The target was a dinitrogenase iron-molybdenum cofactor biosynthesis protein, or possibly one domain of it. The binder was a 113-residue nanobody.

Target sequence: MKICVTATGPGLEAPADPRFGRCAYFVIVDVDTMVAESISNSSASAASGAGIQAAQTIANAGAAALITGNIGPNAAETLKAAGVKVYLASGGTVREAVERFKKGELTETSSASVQPHSGMGRGGGRGGGRGGGRGQGGQNR

Starting nanobody: DVQLVESGGGLVQPGGSLRLSCAASESISSFKVMAWYRQGPGEQRELVAVITNGGSGIYADSVKGRFTISRDNAKNMVYLLMSNLRPEDTAVYYCNRFAESPWGQGTQVTVSS

In silico complex, binder last:
Amino acid sequence: MKICVTATGPGLEAPADPRFGRCAYFVIVDVDTMVAESISNSSASAASGAGIQAAQTIANAGAAALITGNIGPNAAETLKAAGVKVYLASGGTVREAVERFKKGELTETSSASVQPHSGMGRGGGRGGGRGGGRGQGGQNR
Amino acid sequence: DVQLVESGGGLVQPGGSLRLSCAASESISSFKVMAWYRQGPGEQRELVAVITNGGSGIYADSVKGRFTISRDNAKNMVYLLMSNLRPEDTAVYYCNRFAESPWGQGTQVTVSS
């Protein structure tokens, strides 16, 4: 099984890049062998359509899943239609992201995200909410 | 390597229509996403539309509602039907599976009165 992690450089030790369409590299990792192939992202400077272009690249490279920090709606739609599952994670290296994926520690998303809100705006993300909060990001407020 | 040959371009008046074709040298049924790109004079190459192996088309905002991408896996063809063409659609159009080199020669579309 091959998965893609968005990265700032090539290889398993590169820092993960939270951006999908404009990341510097796609690192394609075989999760069984941990062999990695790195693809420089030619869409990073695209005037428009960078996310869809990136989705084409990783789907046709054989990725069955994507780990990234952010993804736009058109890119997410393209990946879903191509049968590529999307997982959101932030921080760490490509290797660490792959290890978390292998342990089942990442949650699949089915839609675009603009930042780590995964439920998670279920946190203290109360933009309108008051500073003292924690916890409930998207709940009843 | 898969050869992709674009054709069907030409000179057309604003409001007109064209159908572009992309012929592949081998089966396209295994390609999860095929795409049309374009490059206008002095501009970067930009995505126009993609089509998945399941037949879903996803479009750039600038062409949504005017262009239709399709694929015929039995004939190893990808098509772009362009309607209501505008001068801003003037470009060389390219078909590609990886959004990277190598690119074909493309097919010129010129929208001019």
């Amino acid at each position: 099984m091959k998965i893609c992690v968005t990265a700032t450089g090539p290889g398993l030790e590169a820092p993960a890049d939270p951006r999908f369409g404009r990341c510097a590299y796609f690192v394609i990792v075989d999760v069984d062998t941990m062999v990695a192939e790195s693809i420089s992202n030619s869409s990073a400077s695209a005037a428009s359509g960078a996310g869809i272009q990136a989705a084409q690249t990783i789907a046709n490279a054989g990725a069955a899943a994507l780990i990234t920090g952010n993804i736009g709606p058109n890119a997410a739609e393209t990946l879903k239609a191509a049968g590529v599952k999307v997982y959101l994670a932030s921080g760490g290296t490509v290797r660490e992201a792959v290890e978390r994926f292998k342990k089942g520690e990442l949650t699949e998303t089915s839609s675009a995200s603009v930042q780590p809100h995964s439920g998670m705006g279920r946190g203290g993300g109360r933009g309108g909410g008051r500073g003292g909060g924690r916890g409930q990001g998207g709940q009843n407020r | 390597d898969v050869q992709l040959v674009e054709s069907g371009g030409g000179l057309v008046q604003p409001g007109g229509s064209l159908r572009l074709s992309c012929a592949a040298s081998e089966s396209i049924s295994s390609f999860k996403v095929m795409a049309w790109y374009r490059q206008g004079p002095g501009e970067q190459r930009e995505l126009v539309a993609v089509i998945t192996n399941g037949g879903s088309g996803i479009y750039a905002d600038s062409v949504k509602g005017r262009f239709t991408i399709s694929r015929d896996n039995a004939k190893n063809m990808v098509y772009l039907l362009m309607s209501n063409l505008r001068p801003e659609d003037t470009a060389v159009y390219y078909c590609n599976r990886f959004a990277e080199s190598p690119w074909g020669q493309g097919t010129q579309v010129t929208v001019s009165s």

The site centered on two helical stretches of the target, Ile52 to Ala61 and Asn74 to Ala82, and extended to a strand at Ile39 and Ser40 and to neighboring loops. The nanobody met it with all three CDRs and several framework residues. Residues are numbered sequentially along each chain, without an antibody numbering scheme. All structures and changes in binding described here were computed, and none was measured. Each variant was made from and compared with the current lead, initially the starting nanobody.

## Variant 1: Thr52→His

Thr52→His, in the binder's CDR2, ranked far worse than the current lead. The threonine had packed against target Ala81, whereas the histidine variant could not be reliably placed on the target. An imidazole ring may have been too bulky so close to the helix.

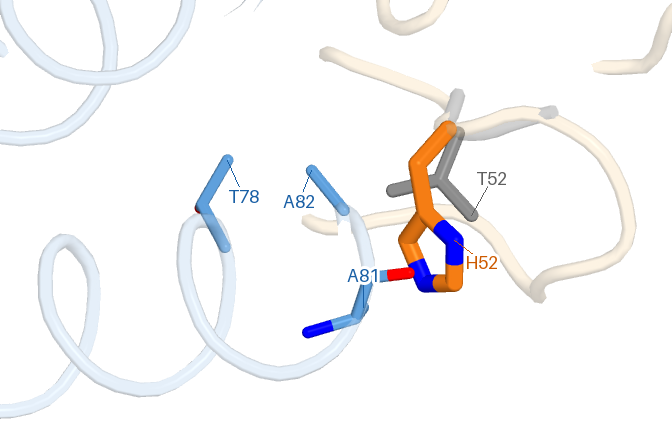
Thr52→His is overlaid on the earlier pose near target Thr78, Ala81 and Ala82, with the old side chain gray, the new one orange and target residues blue. Here and below, any dashes link polar atoms that lie close in one sampled model; only those that persist from model to model count as bonds in the text.

## Variant 2: Ser56→Gly

With Ser56→Gly in CDR2, the nanobody underperformed in silico. The serine had only grazed target Ala81, yet without it the binding mode became uncertain. Glycine frees the backbone and may have loosened the loop.

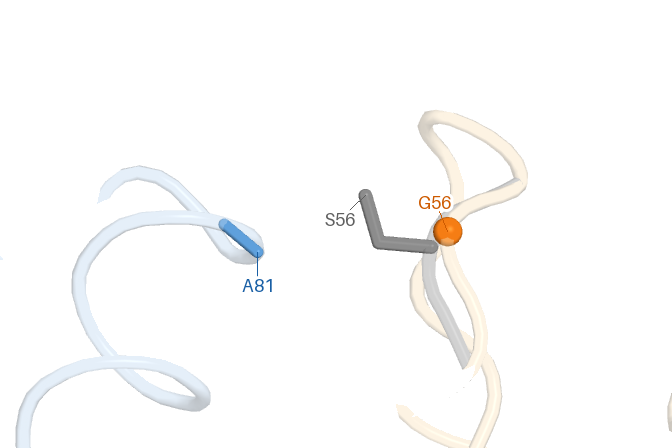
Ser56→Gly is shown beside target Ala81.

## Variant 3: Thr52→Ile, Ser56→Tyr and Ile58→Ala

The CDR2 changes Thr52→Ile, Ser56→Tyr and Ile58→Ala together ranked far worse, and no dependable pose emerged. Binder Ile58 had bridged both helices, packing against target Ile52, Glu77 and Thr78, a span too great for alanine. The other two changes added bulk near target Ala81. Any of the three could have been responsible.

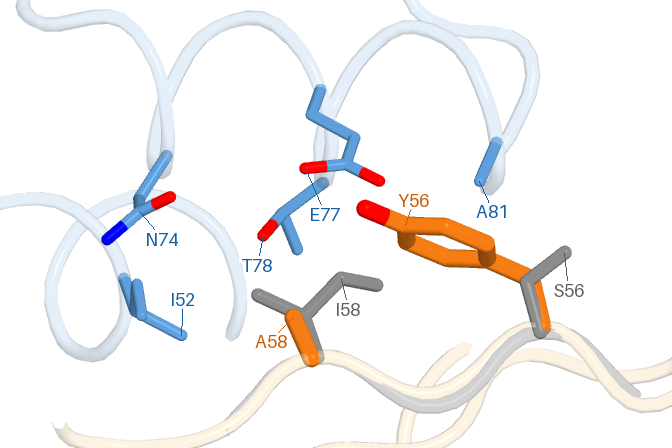
Ile58→Ala and Ser56→Tyr are overlaid on the earlier pose, with target Ile52, Asn74, Glu77, Thr78 and Ala81.

## Variant 4: Ser56→Asn

Ser56→Asn ranked about level with the current lead and was not kept. The asparagine packed against target Ala81 more fully than serine had, but binder Ile58 lost its contact with target Ile52. The two effects may have cancelled.

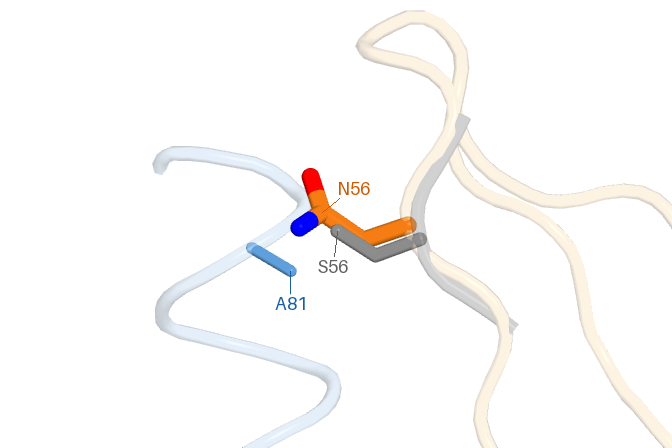
Ser56→Asn is shown next to target Ala81.

## Variant 5: Phe31→Tyr

Phe31→Tyr, in CDR1, was predicted to bind more tightly and became the current lead. The phenylalanine had made only glancing contact with target Asn60, while the tyrosine packed against it. A hydroxyl makes the ring more compatible with polar surroundings, although the closer contact was not necessarily the cause of the gain.

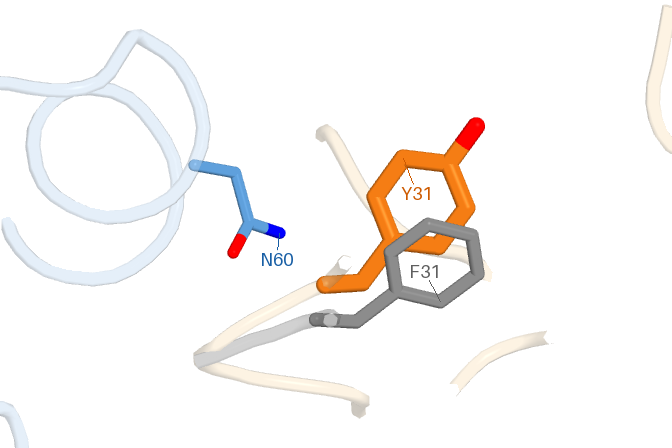
Phe31→Tyr is shown with target Asn60.

## Variant 6: Tyr31→Phe, Phe98→Leu and Glu100→Ser

Combining Tyr31→Phe with the CDR3 changes Phe98→Leu and Glu100→Ser gave a variant that ranked worse. Binder position 31 returned to brushing target Asn60. Where Phe98 had packed against Asn60, leucine only skimmed target Gln56 and Thr57, and the short Ser100 lacked the glutamate's contact with target Ser42. The reversion undid a known gain, so the cost of either CDR3 change remained unclear.

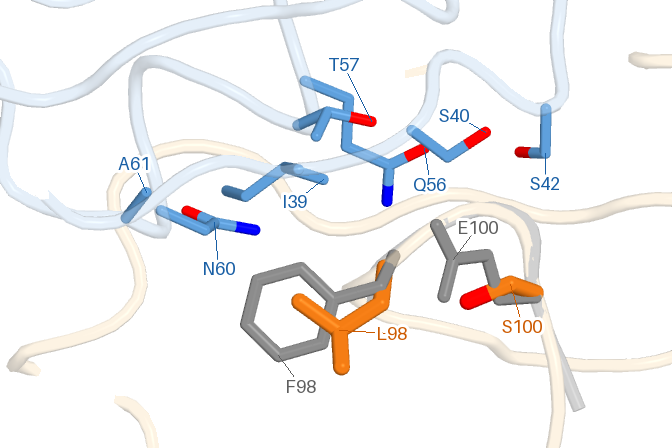
Phe98→Leu and Glu100→Ser are shown with target Ile39, Ser40, Ser42, Gln56, Thr57, Asn60 and Ala61.

## Variant 7: Tyr59→Val

Tyr59→Val, in CDR2, was predicted to bind far more weakly. The tyrosine had lain at the edge of target Ile52, and valine made no consistent contact. So small a loss hardly explained the outcome. The ring may instead have supported the nanobody's own structure beside Ile58.

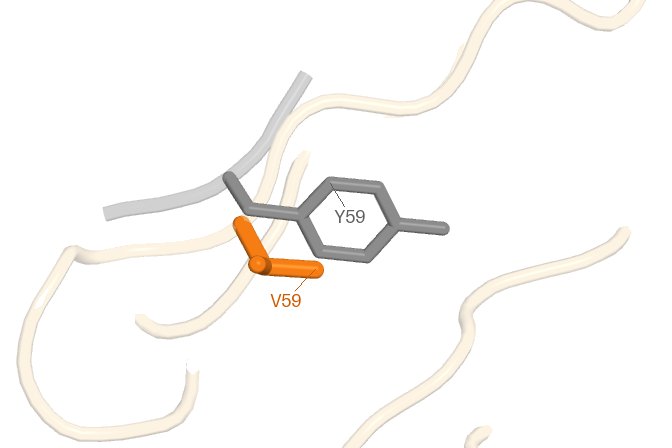
Tyr59→Val is shown with no target residue near enough to be drawn.

## Variant 8: Tyr31→Ile

Tyr31→Ile outperformed the current lead in silico and replaced it. The isoleucine merely brushed target Asn60, against which tyrosine had packed, so contacts did not account for the gain. Since phenylalanine had also brushed Asn60 and ranked below tyrosine, this position may have acted through the shape of CDR1.

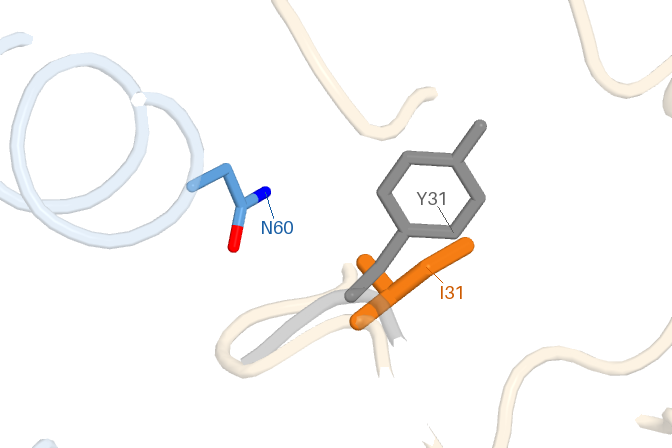
Tyr31→Ile is shown beside target Asn60.

## Variant 9: Val33→His

The CDR1 change Val33→His ranked far worse. The valine had packed against target Gln56 while its backbone hydrogen-bonded to Gln56 and Asn60. With histidine, no convincing complex was obtained, perhaps because the ring did not fit where the loop pressed against the helix.

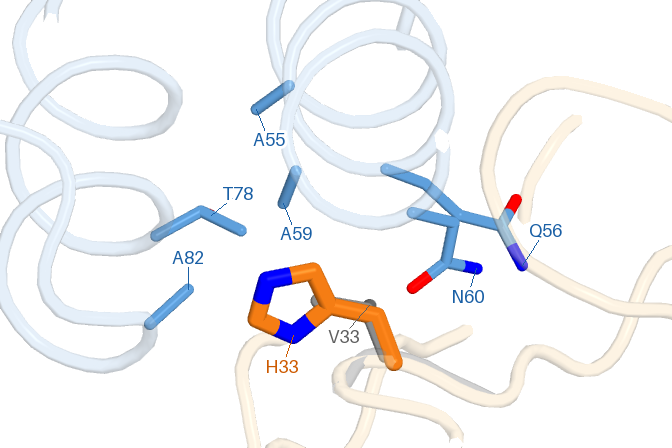
Val33→His is overlaid on the earlier pose among target Ala55, Gln56, Ala59, Asn60, Thr78 and Ala82.

## Variant 10: Val33→Lys

Val33→Lys underperformed by a wide margin in silico. The valine's well-defined contacts with target Gln56 and Asn60 gave way to an uncertain pose. Lysine is long and charged, and would probably have been costly to bury in the space that a compact nonpolar group had filled.

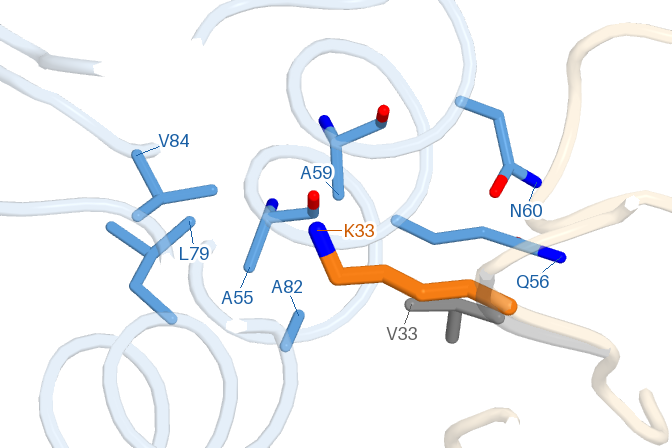
Val33→Lys is overlaid on the earlier pose among target Ala55, Gln56, Ala59, Asn60, Leu79, Ala82 and Val84.

## Variant 11: Thr52→Asn

For Thr52→Asn, predicted binding was much weaker. In the current lead the threonine packed against target Ala81 and Ala82. Asparagine kept only Ala81, and the hydrogen bond from binder framework Glu46 to target Ser48 also disappeared. Taken with the histidine result, this suggested that the paired alanines suited a small, branched side chain carrying a methyl group.

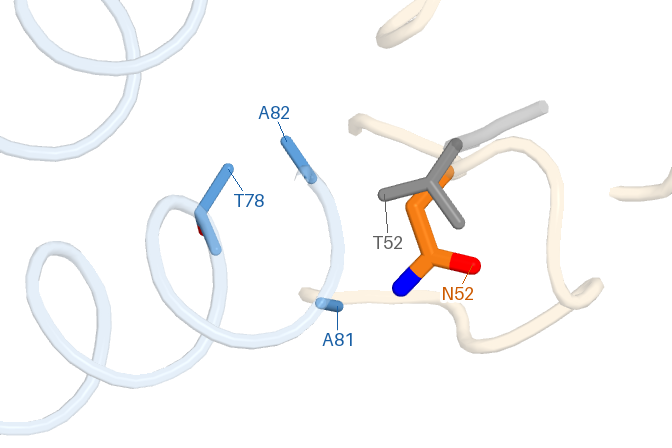
Thr52→Asn is shown with target Thr78, Ala81 and Ala82.

## Variant 12: Arg97→Asn

Arg97→Asn, in CDR3, ranked far below the current lead. The arginine had hydrogen-bonded through its backbone to target Gln56 and Asn60, and the variant had no trustworthy pose. Asparagine has the same backbone groups available, so the effect was probably indirect, perhaps through loop conformation.

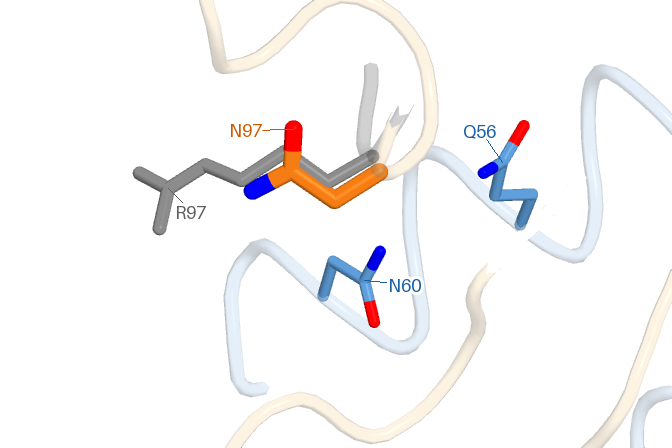
Arg97→Asn is overlaid on the earlier pose near target Gln56 and Asn60.

## Variant 13: Arg97→His

Arg97→His ranked better and was carried forward as the current lead. The backbone hydrogen bonds to target Gln56 and Asn60 persisted, while binder framework Leu47 lost its packing against target Gln53. The contacts offered no reason for the improvement. Because histidine is mostly neutral, a full positive charge appeared unnecessary here.

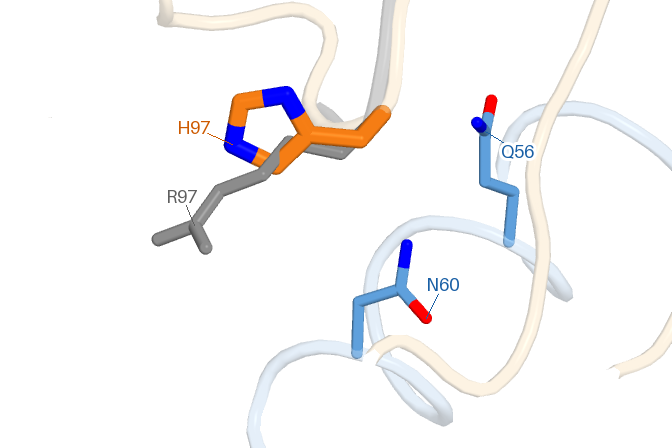
Arg97→His is shown with target Gln56 and Asn60.

## Variant 14: Val33→Ala

Val33→Ala was predicted to bind far more weakly. Alanine retained both the backbone hydrogen bonds to target Gln56 and Asn60 and the packing against Gln56, so no lost contact explained the drop. Removing two methyl groups may have left the space between loop and helix underfilled.

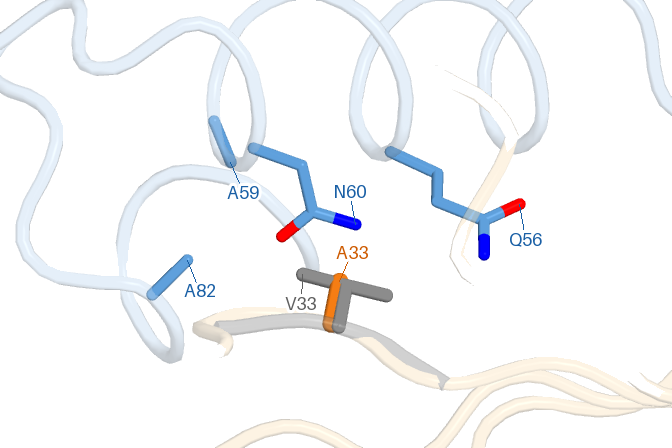
Val33→Ala is shown with target Gln56, Ala59, Asn60 and Ala82.

## Variant 15: Val33→Thr

In silico, Val33→Thr heavily underperformed the current lead. The backbone hydrogen bond to target Asn60 survived, but both the bond to Gln56 and the packing against it were lost. Threonine has nearly the shape of valine, with a hydroxyl in place of one methyl. The position therefore seemed to need nonpolar character as well as a matching size.

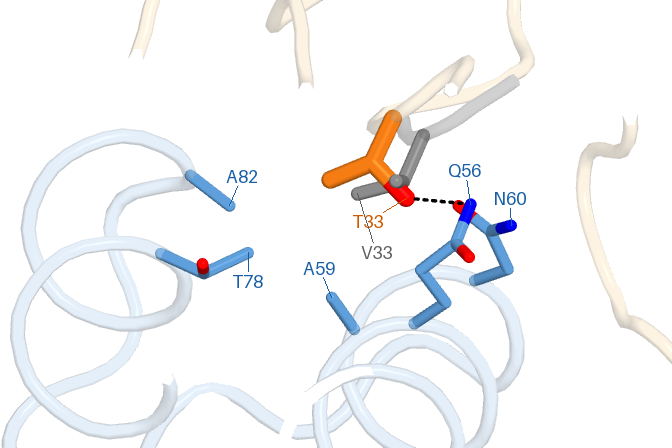
Val33→Thr is shown with target Gln56, Ala59, Asn60, Thr78 and Ala82.

## Variant 16: Phe98→Gly

Phe98→Gly left the ranking essentially unchanged and was not adopted. The ring had packed against target Thr57 in the current lead, whereas glycine made only slight contact with target Gln56. That the whole side chain could go suggested that it contributed little on balance.

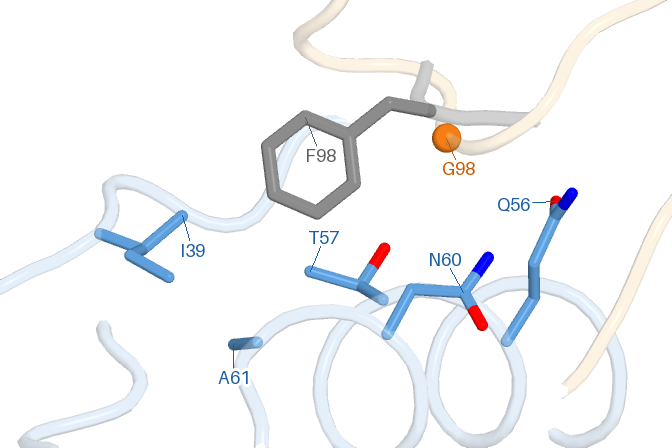
Phe98→Gly is shown with target Ile39, Gln56, Thr57, Asn60 and Ala61.

## Variant 17: Lys32→Arg, His97→Lys and Phe98→Arg

Lys32→Arg in CDR1, with His97→Lys and Phe98→Arg in CDR3, was predicted to bind more tightly and became the current lead. Binder Arg32 kept the lysine's backbone hydrogen bond to target Asn60, packed against target Ala59, and added hydrogen bonds to the backbone of target Ala59, Ala63 and Ala82. A guanidinium group can donate to several carbonyls at once, which suits those left free at helix ends. Lys97 preserved the backbone bonds to target Gln56 and Asn60, and Arg98 packed against target Thr57 as phenylalanine had. The new bonds offered a plausible explanation, but none of the changes was tested alone.

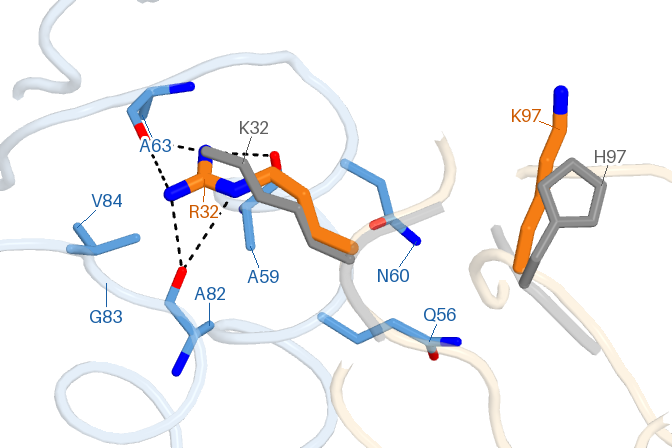
Lys32→Arg and His97→Lys are shown with target Gln56, Ala59, Asn60, Ala63, Ala82, Gly83 and Val84.

## Variant 18: Asn96→His

Asn96→His, in CDR3, ranked worse and was set aside. The backbone hydrogen bond to target Gln56 remained, but binder Ala99 no longer packed against target Gln53. The larger side chain may have shifted the loop.

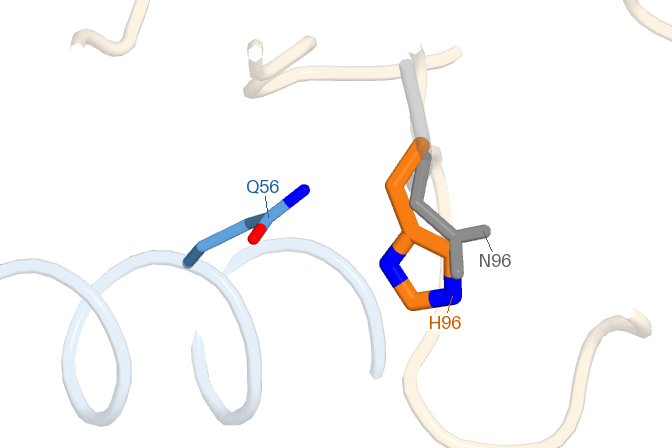
Asn96→His is shown beside target Gln56.

## The resulting design

Variant 17 was the best design overall. It ranked far better than the starting nanobody, had a confidently predicted interface, and differed from the start by Phe31→Ile, Lys32→Arg, Arg97→Lys and Phe98→Arg.

Final nanobody: DVQLVESGGGLVQPGGSLRLSCAASESISSIRVMAWYRQGPGEQRELVAVITNGGSGIYADSVKGRFTISRDNAKNMVYLLMSNLRPEDTAVYYCNKRAESPWGQGTQVTVSS

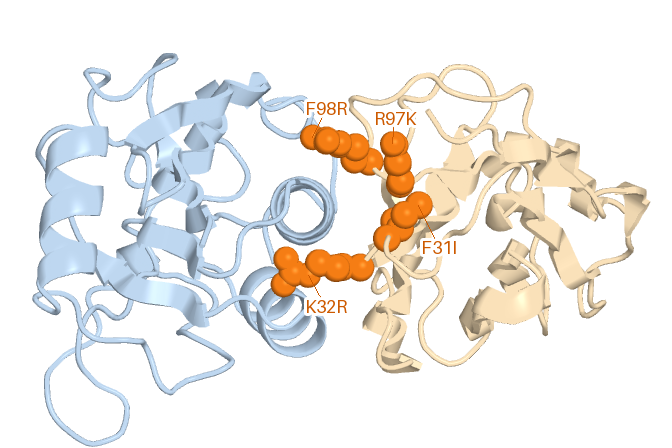
The whole final complex is shown with the target pale blue, the binder pale orange and the side chains that differ from the start as orange spheres.

The predictions favored a binder that held target Gln56 and Asn60 with backbone hydrogen bonds from CDR1 positions 32 and 33 and CDR3 positions 96 and 97. Side chains mattered even where the backbone made the bonds. Binder position 33 called for valine, with larger, smaller and more polar replacements all heavily penalized. Asparagine was preferred to histidine at 96, while 97 accepted arginine, histidine or lysine but not asparagine. Isoleucine ranked best at 31. Arginine at 32, reaching the target's backbone, was favored as part of a combined change, and position 98 did not require an aromatic ring.

In CDR2, the predictions favored compact Thr52 against target Ala81 and Ala82, serine or asparagine at 56, and retention of Tyr59 despite its slight contact. The best design also kept binder Leu47, Val50 and Ile58 as nonpolar cover for target Ile52, and hydrogen bonds from binder Tyr37 to target Gln56, Glu46 to target Ser48, and Glu100 to target Ser42 and Thr57, although none of these residues was varied alone. Beyond position 33, the changes the predictions most clearly advised against were histidine or asparagine at 52, glycine at 56, valine at 59 and asparagine at 97.